# Stepwise changes to a nanobody against a colicin-like immunity protein

The target is a self-protective colicin-like immunity protein from Burkholderiaceae, or possibly one domain of it. The site combines a helical surface with neighbouring loops and mixes acidic, polar and hydrophobic side chains.

Target sequence: MKDSEIDYVLVKEKLLSVLDRYKDVLDGETLDSVEHFIAHDEYEMAYEGLFIELMKIHFNPSDIDMNVYLKIGEILNLDKESIFDSEFWVHLTEYVKGVYNV

Starting nanobody: QVQLVESGGGLVQAGGSLRLSCAASGFTSSILAMHWYRQAPGKEREWVAAIAGTGAFTHYADSVKGRFTISRDNAKNTVYLQMNSLKPEDTAVYYCNVATKPGPGNKQRYWGQGTQVTVSA

The predicted pose of the binder on its target:
């Protein structure tokens, strides 16, 4: 559901939660850039960048509630328009399914 | 007025190297990402590489991974594409693309005029 009242407080809270959970395994440039995007209300950039890097380090999607994060990505319209990876949503959804199914 | 100016293209032998530059000016909104695309004659334009406006995140098409490096000079608003181990298949016009977000739900993309890269066998 797309509405005009996206709860950016919730989006920020959930992105910071994942960032904190993986802070010891993500590199410093990634942490700094995601924090920069969140601080400047660029939540789409923060989300896409964070999950691209999490997939590179082979995070286990069962460690966090991916149903919530996939919903947030849809709220941010990243299922239709991405910024870095033109196939971001396909890659993320395949990653979640492939790890779960393997 | 937004301007993207590519430079650094040319003729090079297979196995050689080139460094492309894209100077960005006239942007009134934050730059989210900068990209390189390429288009060979008679083919569709294809994405090559991306870098975040912060300079941190980079992402590459499989066909160039390990050979090309995208980078950004934050002070100059300039993005670079270092192209090593060039192949005849890399022959194309290379385009710089900038993504911005002037407002919520409003993303815009800007294109440069392109620079020709020709790789001879």

Residues are numbered sequentially along each chain, without an antibody numbering scheme. All structures and effects here come from a structure prediction model and may not hold for real binding. Each step modifies the current lead, initially the starting nanobody, and is compared with it.

## Step 1: T54E and A56N

Together, these CDR2 substitutions are predicted to improve binding greatly. T54 hydrogen-bonds to target S33 and rests against target H36 and F37, whereas E54 only grazes the two rings. N56 reaches further than alanine, lying against target E29 and making a backbone hydrogen bond with target S33. Binder F57 also gains contact with target I52 while losing S33, and binder L32 leaves target E42. The loop may settle better, but neither substitution can be credited alone. This design becomes the current lead.

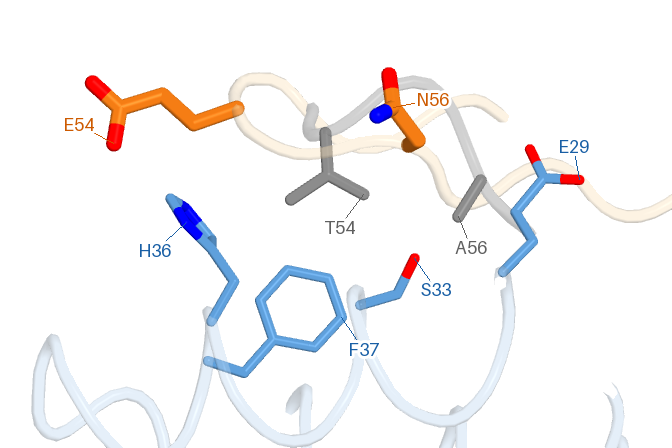
T54E and A56N beside target E29, S33, H36 and F37, with old side chains gray, new ones orange and target residues blue. These views use one predicted model apiece and draw its polar contacts as dashes; the description keeps to bonds found in a majority of the models.

## Step 2: A52F and K107Y

This pair is predicted to be strongly deleterious, and no reliable pose emerges. In the lead, A52 in CDR2 fits against target F37 and F84, while K107 in CDR3 lies along target E81 and I83. A ring may be too bulky for the alanine's space, and tyrosine removes a positive charge near an acid. Both are discarded.

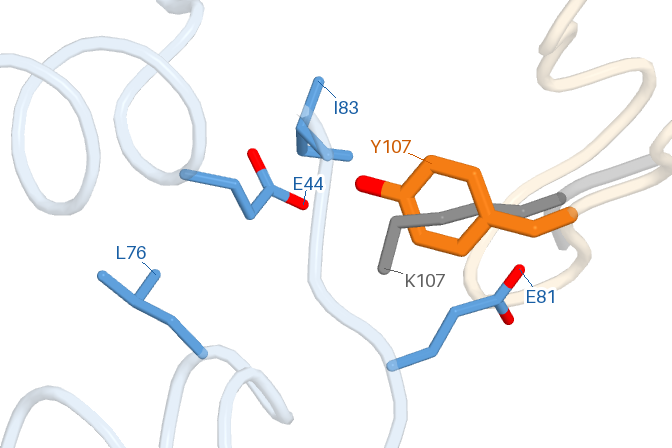
K107Y, laid onto the lead's pose, near target E44, L76, E81 and I83.

## Step 3: G105R and R109N

With these CDR3 substitutions, predicted binding is essentially unchanged. G105 makes a backbone hydrogen bond with target D3, whereas R105 bonds to the backbone of target I75 and touches target N77. N109 gives up the arginine's salt bridge to target E81 and its hydrogen bond to the target S82 backbone. A gain may offset a loss, and the lead stays.

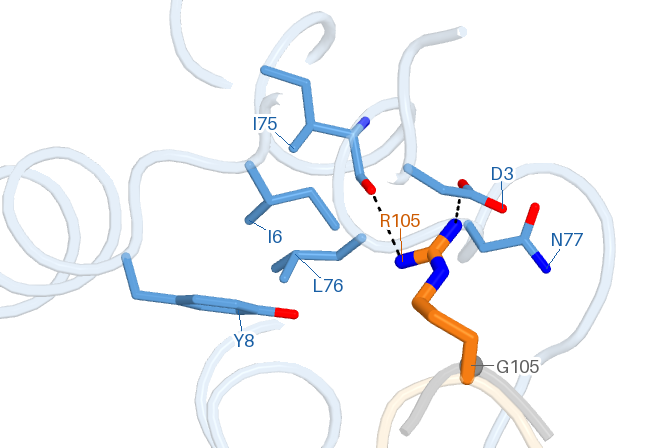
G105R among target D3, I6, Y8, I75, L76 and N77.

## Step 4: F57G and K101F

By the model, this variant is far less likely to bind, and it cannot be placed with confidence. Glycine removes a CDR2 ring that nestles among target F37, G49, I52, E53 and F84. Phenylalanine at 101, in CDR3, cannot reproduce the lysine's salt bridge to target E44. Either loss could be responsible, and neither substitution is kept.

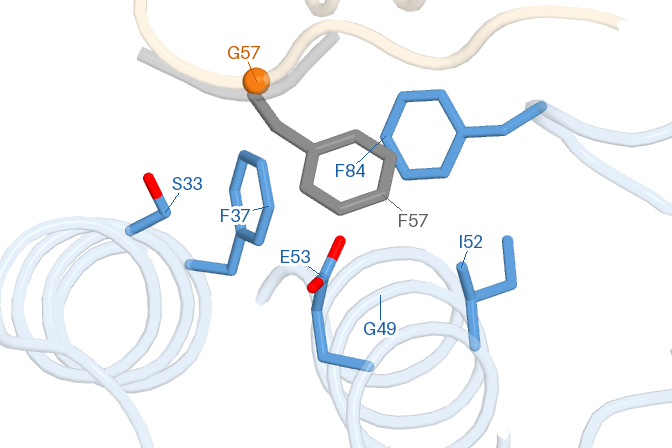
F57G, laid onto the lead's pose, with target S33, F37, G49, I52, E53 and F84.

## Step 5: G55R

Predicted affinity decreases sharply, leaving no dependable pose. G55 in CDR2 has no stable target contact, so lost contacts do not explain the result. A long, charged side chain may simply not fit this part of the loop. The lead retains glycine.

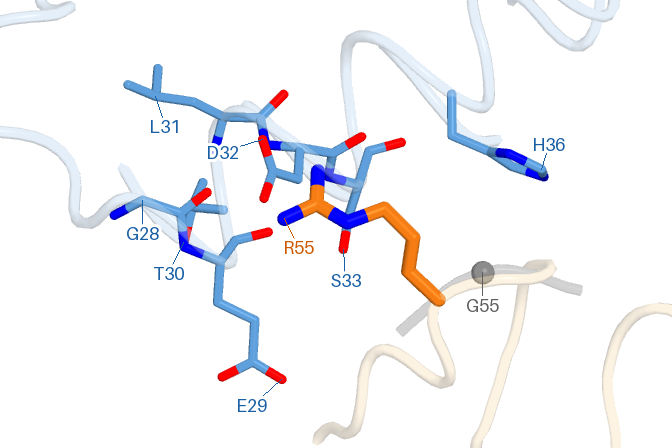
G55R, laid onto the lead's pose, beside target G28 through S33 and H36.

## Step 6: E54D and R109N

The combination is predicted to impair binding. The shorter D54 in CDR2 hydrogen-bonds to target H36, which E54 only brushes. In CDR3, N109 again forfeits the bonds to target E81 and S82, this time without R105 alongside. That loss is a plausible cause, although D54 may contribute. The pair is dropped.

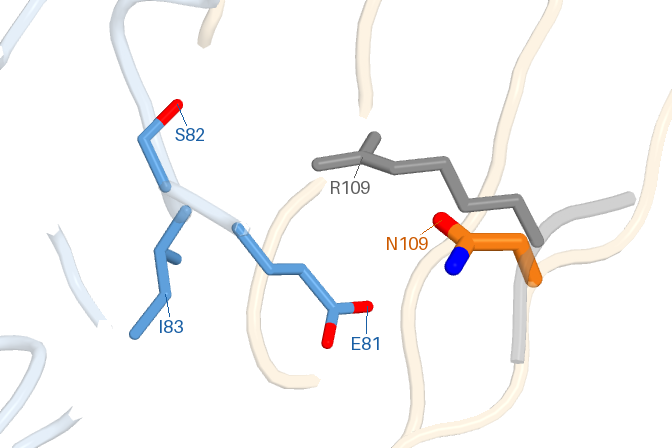
R109N beside target E81, S82 and I83.

## Step 7: K107G

On its own, this CDR3 substitution is predicted to be deleterious. Lysine lies against target E81 and I83, while glycine keeps only a faint contact with E81. Lysine's hydrocarbon stem and positive tip probably suit this pairing of a hydrophobic residue with an acid. K107 stays.

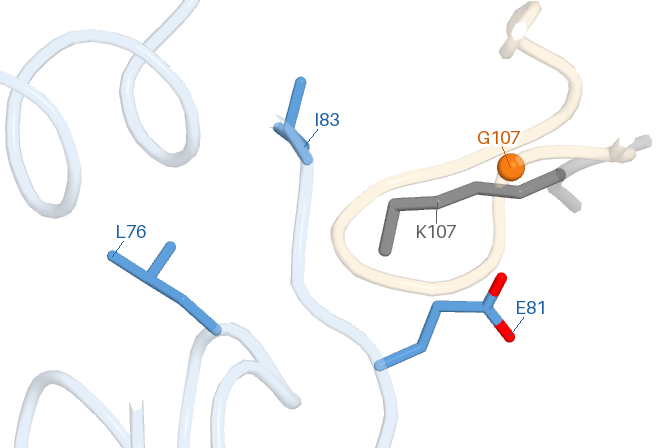
K107G near target L76, E81 and I83.

## Step 8: S30R and K101R

Predicted affinity increases with these two arginines. S30 in CDR1 has no lasting target contact, but R30 lies against target E42 and forms a salt bridge with it. In CDR3, K101 pairs with target E44, whereas R101 bridges both E42 and E44. Arginine's broad charged group suits neighbouring carboxylates, although the share of each substitution is unknown. Both enter the current lead.

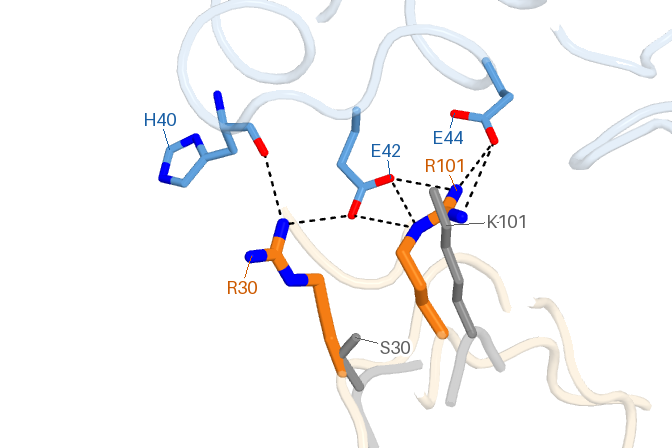
S30R and K101R facing target H40, E42 and E44.

## Step 9: R109V

Predicted binding is reduced. Valine, short and uncharged, loses this CDR3 position's salt bridge to target E81 and hydrogen bond to the target S82 backbone. Binder K107 picks up a bond to that backbone, apparently without making up the difference. This single substitution supports the reading of step 6, and R109 is retained.

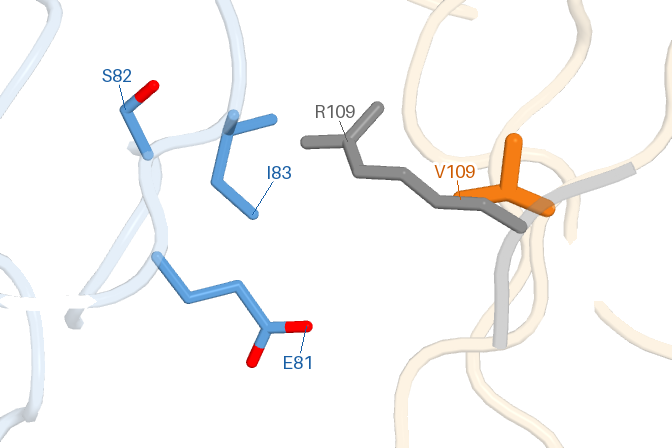
R109V beside target E81, S82 and I83.

## Step 10: G55E and F57Y

These CDR2 substitutions are predicted to impair binding severely, and the nanobody adopts a different pose. Where G55 only skims target H36, E55 presses against it and hydrogen-bonds to target H40. Y57 also lies on H36, away from the pocket around target I52 and F84 that holds F57. The new contacts seem a poor exchange for that pocket. The lead stands.

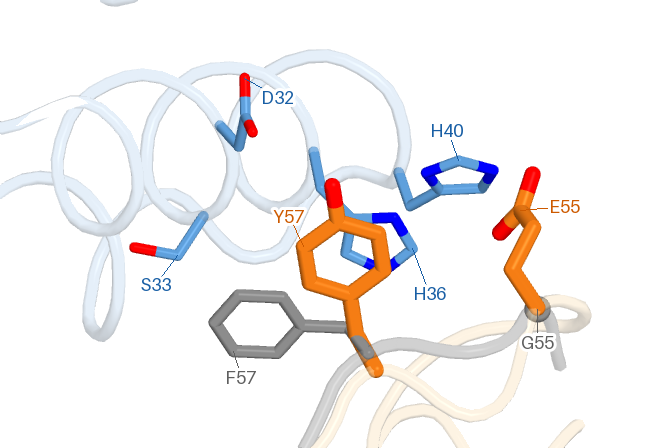
G55E and F57Y near target D32, S33, H36 and H40, with the old binder laid onto the new pose.

## Step 11: F57E and N106I

A large decrease in predicted affinity follows. E57 in CDR2 touches target S33 and F84 but loses the ring's contacts with F37, G49, I52 and E53. Binder H59 trades target K56 and D85 for F84. Position 106 in CDR3 has no stable contact before or after, so suspicion falls on placing a carboxylate in a largely hydrophobic pocket beside target E53. Neither substitution is carried forward.

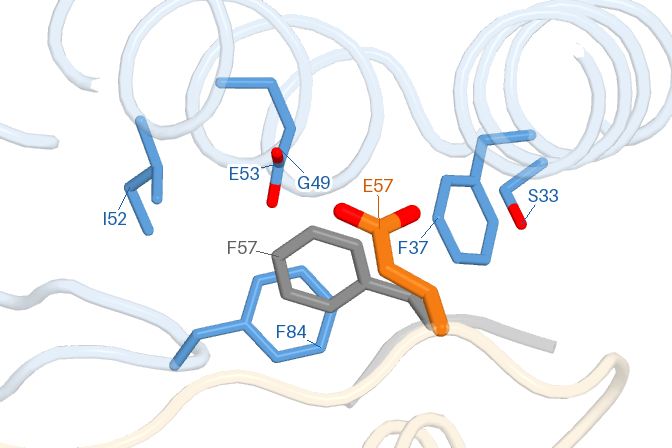
F57E among target S33, F37, G49, I52, E53 and F84.

## Step 12: F57I

This substitution is predicted to be strongly deleterious. Isoleucine keeps target F37, G49 and F84 and adds S33, but no longer reaches I52 or E53. Hydrophobicity alone therefore seems insufficient at this CDR2 position, where the length and flat shape of a ring probably matter. F57 remains.

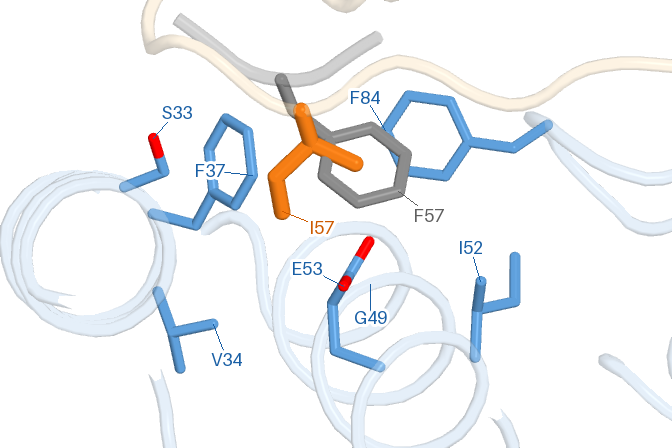
F57I among target S33, V34, F37, G49, I52, E53 and F84.

## Step 13: G55T

Predicted binding is greatly improved. In place of glycine's glancing contact with target H36, T55 hydrogen-bonds to target S33 and fits against S33, H36 and F37. Binder H59 gains a hydrogen bond to target D85, while binder F57 leaves target F37. Threonine's hydroxyl and methyl seem to match this half-polar, half-aromatic spot in CDR2's path, where the longer arginine and glutamate may not fit. This variant becomes the current lead.

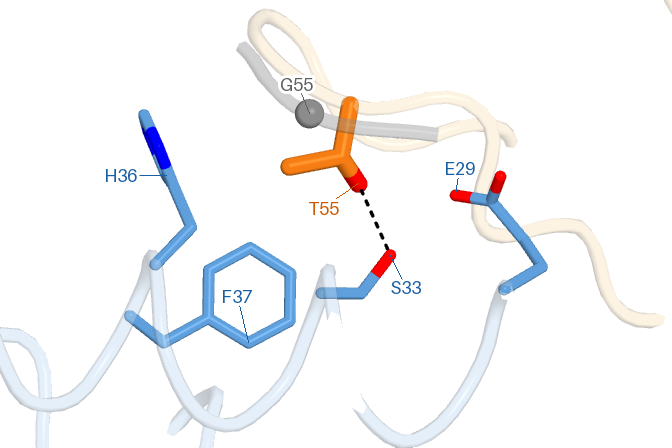
G55T beside target E29, S33, H36 and F37.

## Step 14: F57Y

The substitution is predicted to be about neutral. Tyrosine preserves the backbone hydrogen bond with target E29 and the contacts with target G49, E53 and F84, losing I52 but adding a hydrogen bond to E53. The pocket thus appears to accept either ring. That points towards G55E as the trouble in step 10, although the lead has since changed. Phenylalanine is kept.

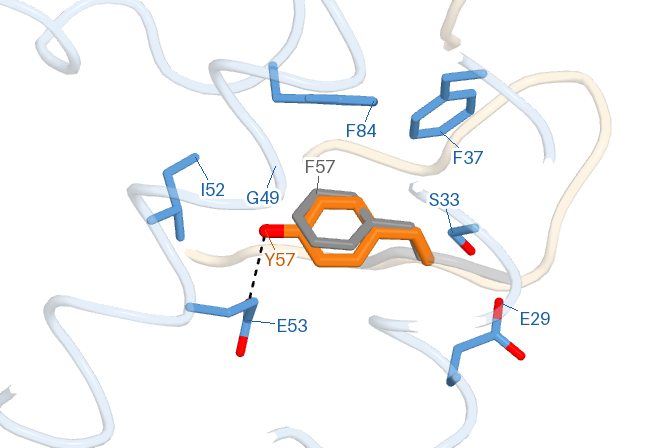
F57Y among target E29, S33, F37, G49, I52, E53 and F84.

## Step 15: L32F and N56S

The model makes this variant much less likely to bind. In CDR1, F32 keeps leucine's contacts with target M45 and I83 but loses E42. In CDR2, S56 only brushes target E29 and S33, giving up the asparagine's packing and backbone bond with E29. Binder H35 and W47 gain contacts with target F84 and S86 respectively, while binder H59 loses its bond to target D85. The interface seems to shift, and either substitution could be the cause. Both are set aside.

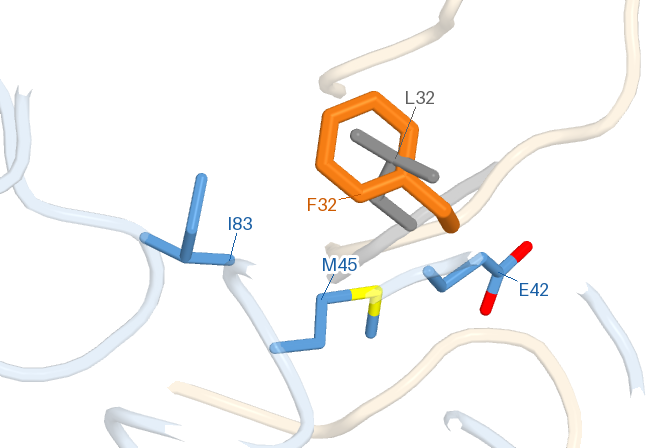
L32F against target E42, M45 and I83.

## Step 16: T55Q and R101G

Predicted affinity decreases steeply. Q55 in CDR2 still touches target S33, H36 and F37, but its hydrogen bond moves from S33 to H36. G101 in CDR3 abandons the salt bridges to target E42 and E44. Binder E54 also loses its packing on target H36, and binder H59 its bond to target D85. The missing charge is a likely contributor, though glutamine's extra length may matter too. The lead is unchanged.

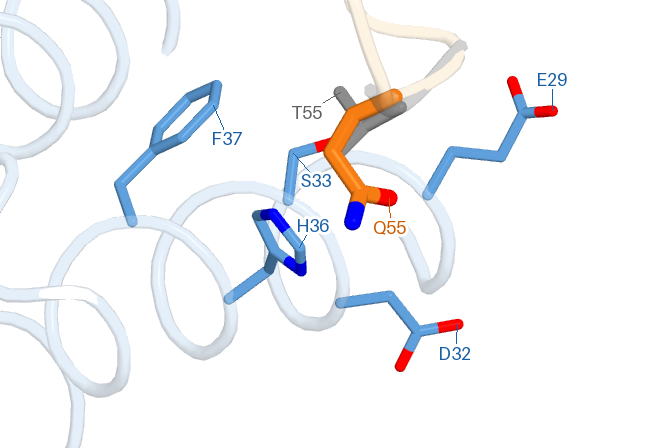
T55Q beside target E29, D32, S33, H36 and F37.

## The resulting design

The best design is the lead from step 13, carrying S30R, T54E, G55T, A56N and K101R. Its predicted binding is greatly improved over the start, and its interface is modelled with confidence.

Final nanobody: QVQLVESGGGLVQAGGSLRLSCAASGFTSRILAMHWYRQAPGKEREWVAAIAGETNFTHYADSVKGRFTISRDNAKNTVYLQMNSLKPEDTAVYYCNVATRPGPGNKQRYWGQGTQVTVSA

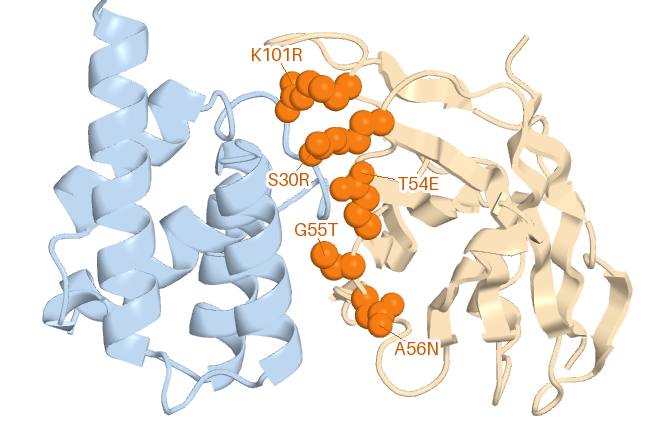
The whole final complex, with the target pale blue, the binder pale orange and side chains that differ from the start as orange spheres.

## What this target wants from a binder

The predictions favor a hydrophobic centre built around target F84. Binder position 57 needs an aromatic ring, phenylalanine or tyrosine, reaching towards target G49 and E53. The small binder residues A33, A50 and A52 also lie against F84, as does framework W47, while binder L32 covers target M45 and I83.

Along the target helix from E29 to F37, the model favors a compact threonine at binder position 55, flanked by E54 and N56, which are supported only as a pair. Binder H35 and H59 supply hydrogen bonds, to the target I83 backbone and to target K56 and D85 respectively.

Around this centre, long positive side chains are favored: binder R30 and R101 for target E42 and E44, and binder K107 and R109 for target E81.

The predictions argue against replacing the ring at 57 with isoleucine, putting arginine at 55, or stripping the charged side chain from 107 or 109. Glycine or glutamate at 57, other long residues at 55, uncharged residues at 101 and rings at 32, 52 or 107 also look unfavorable, though each is tested only alongside another substitution.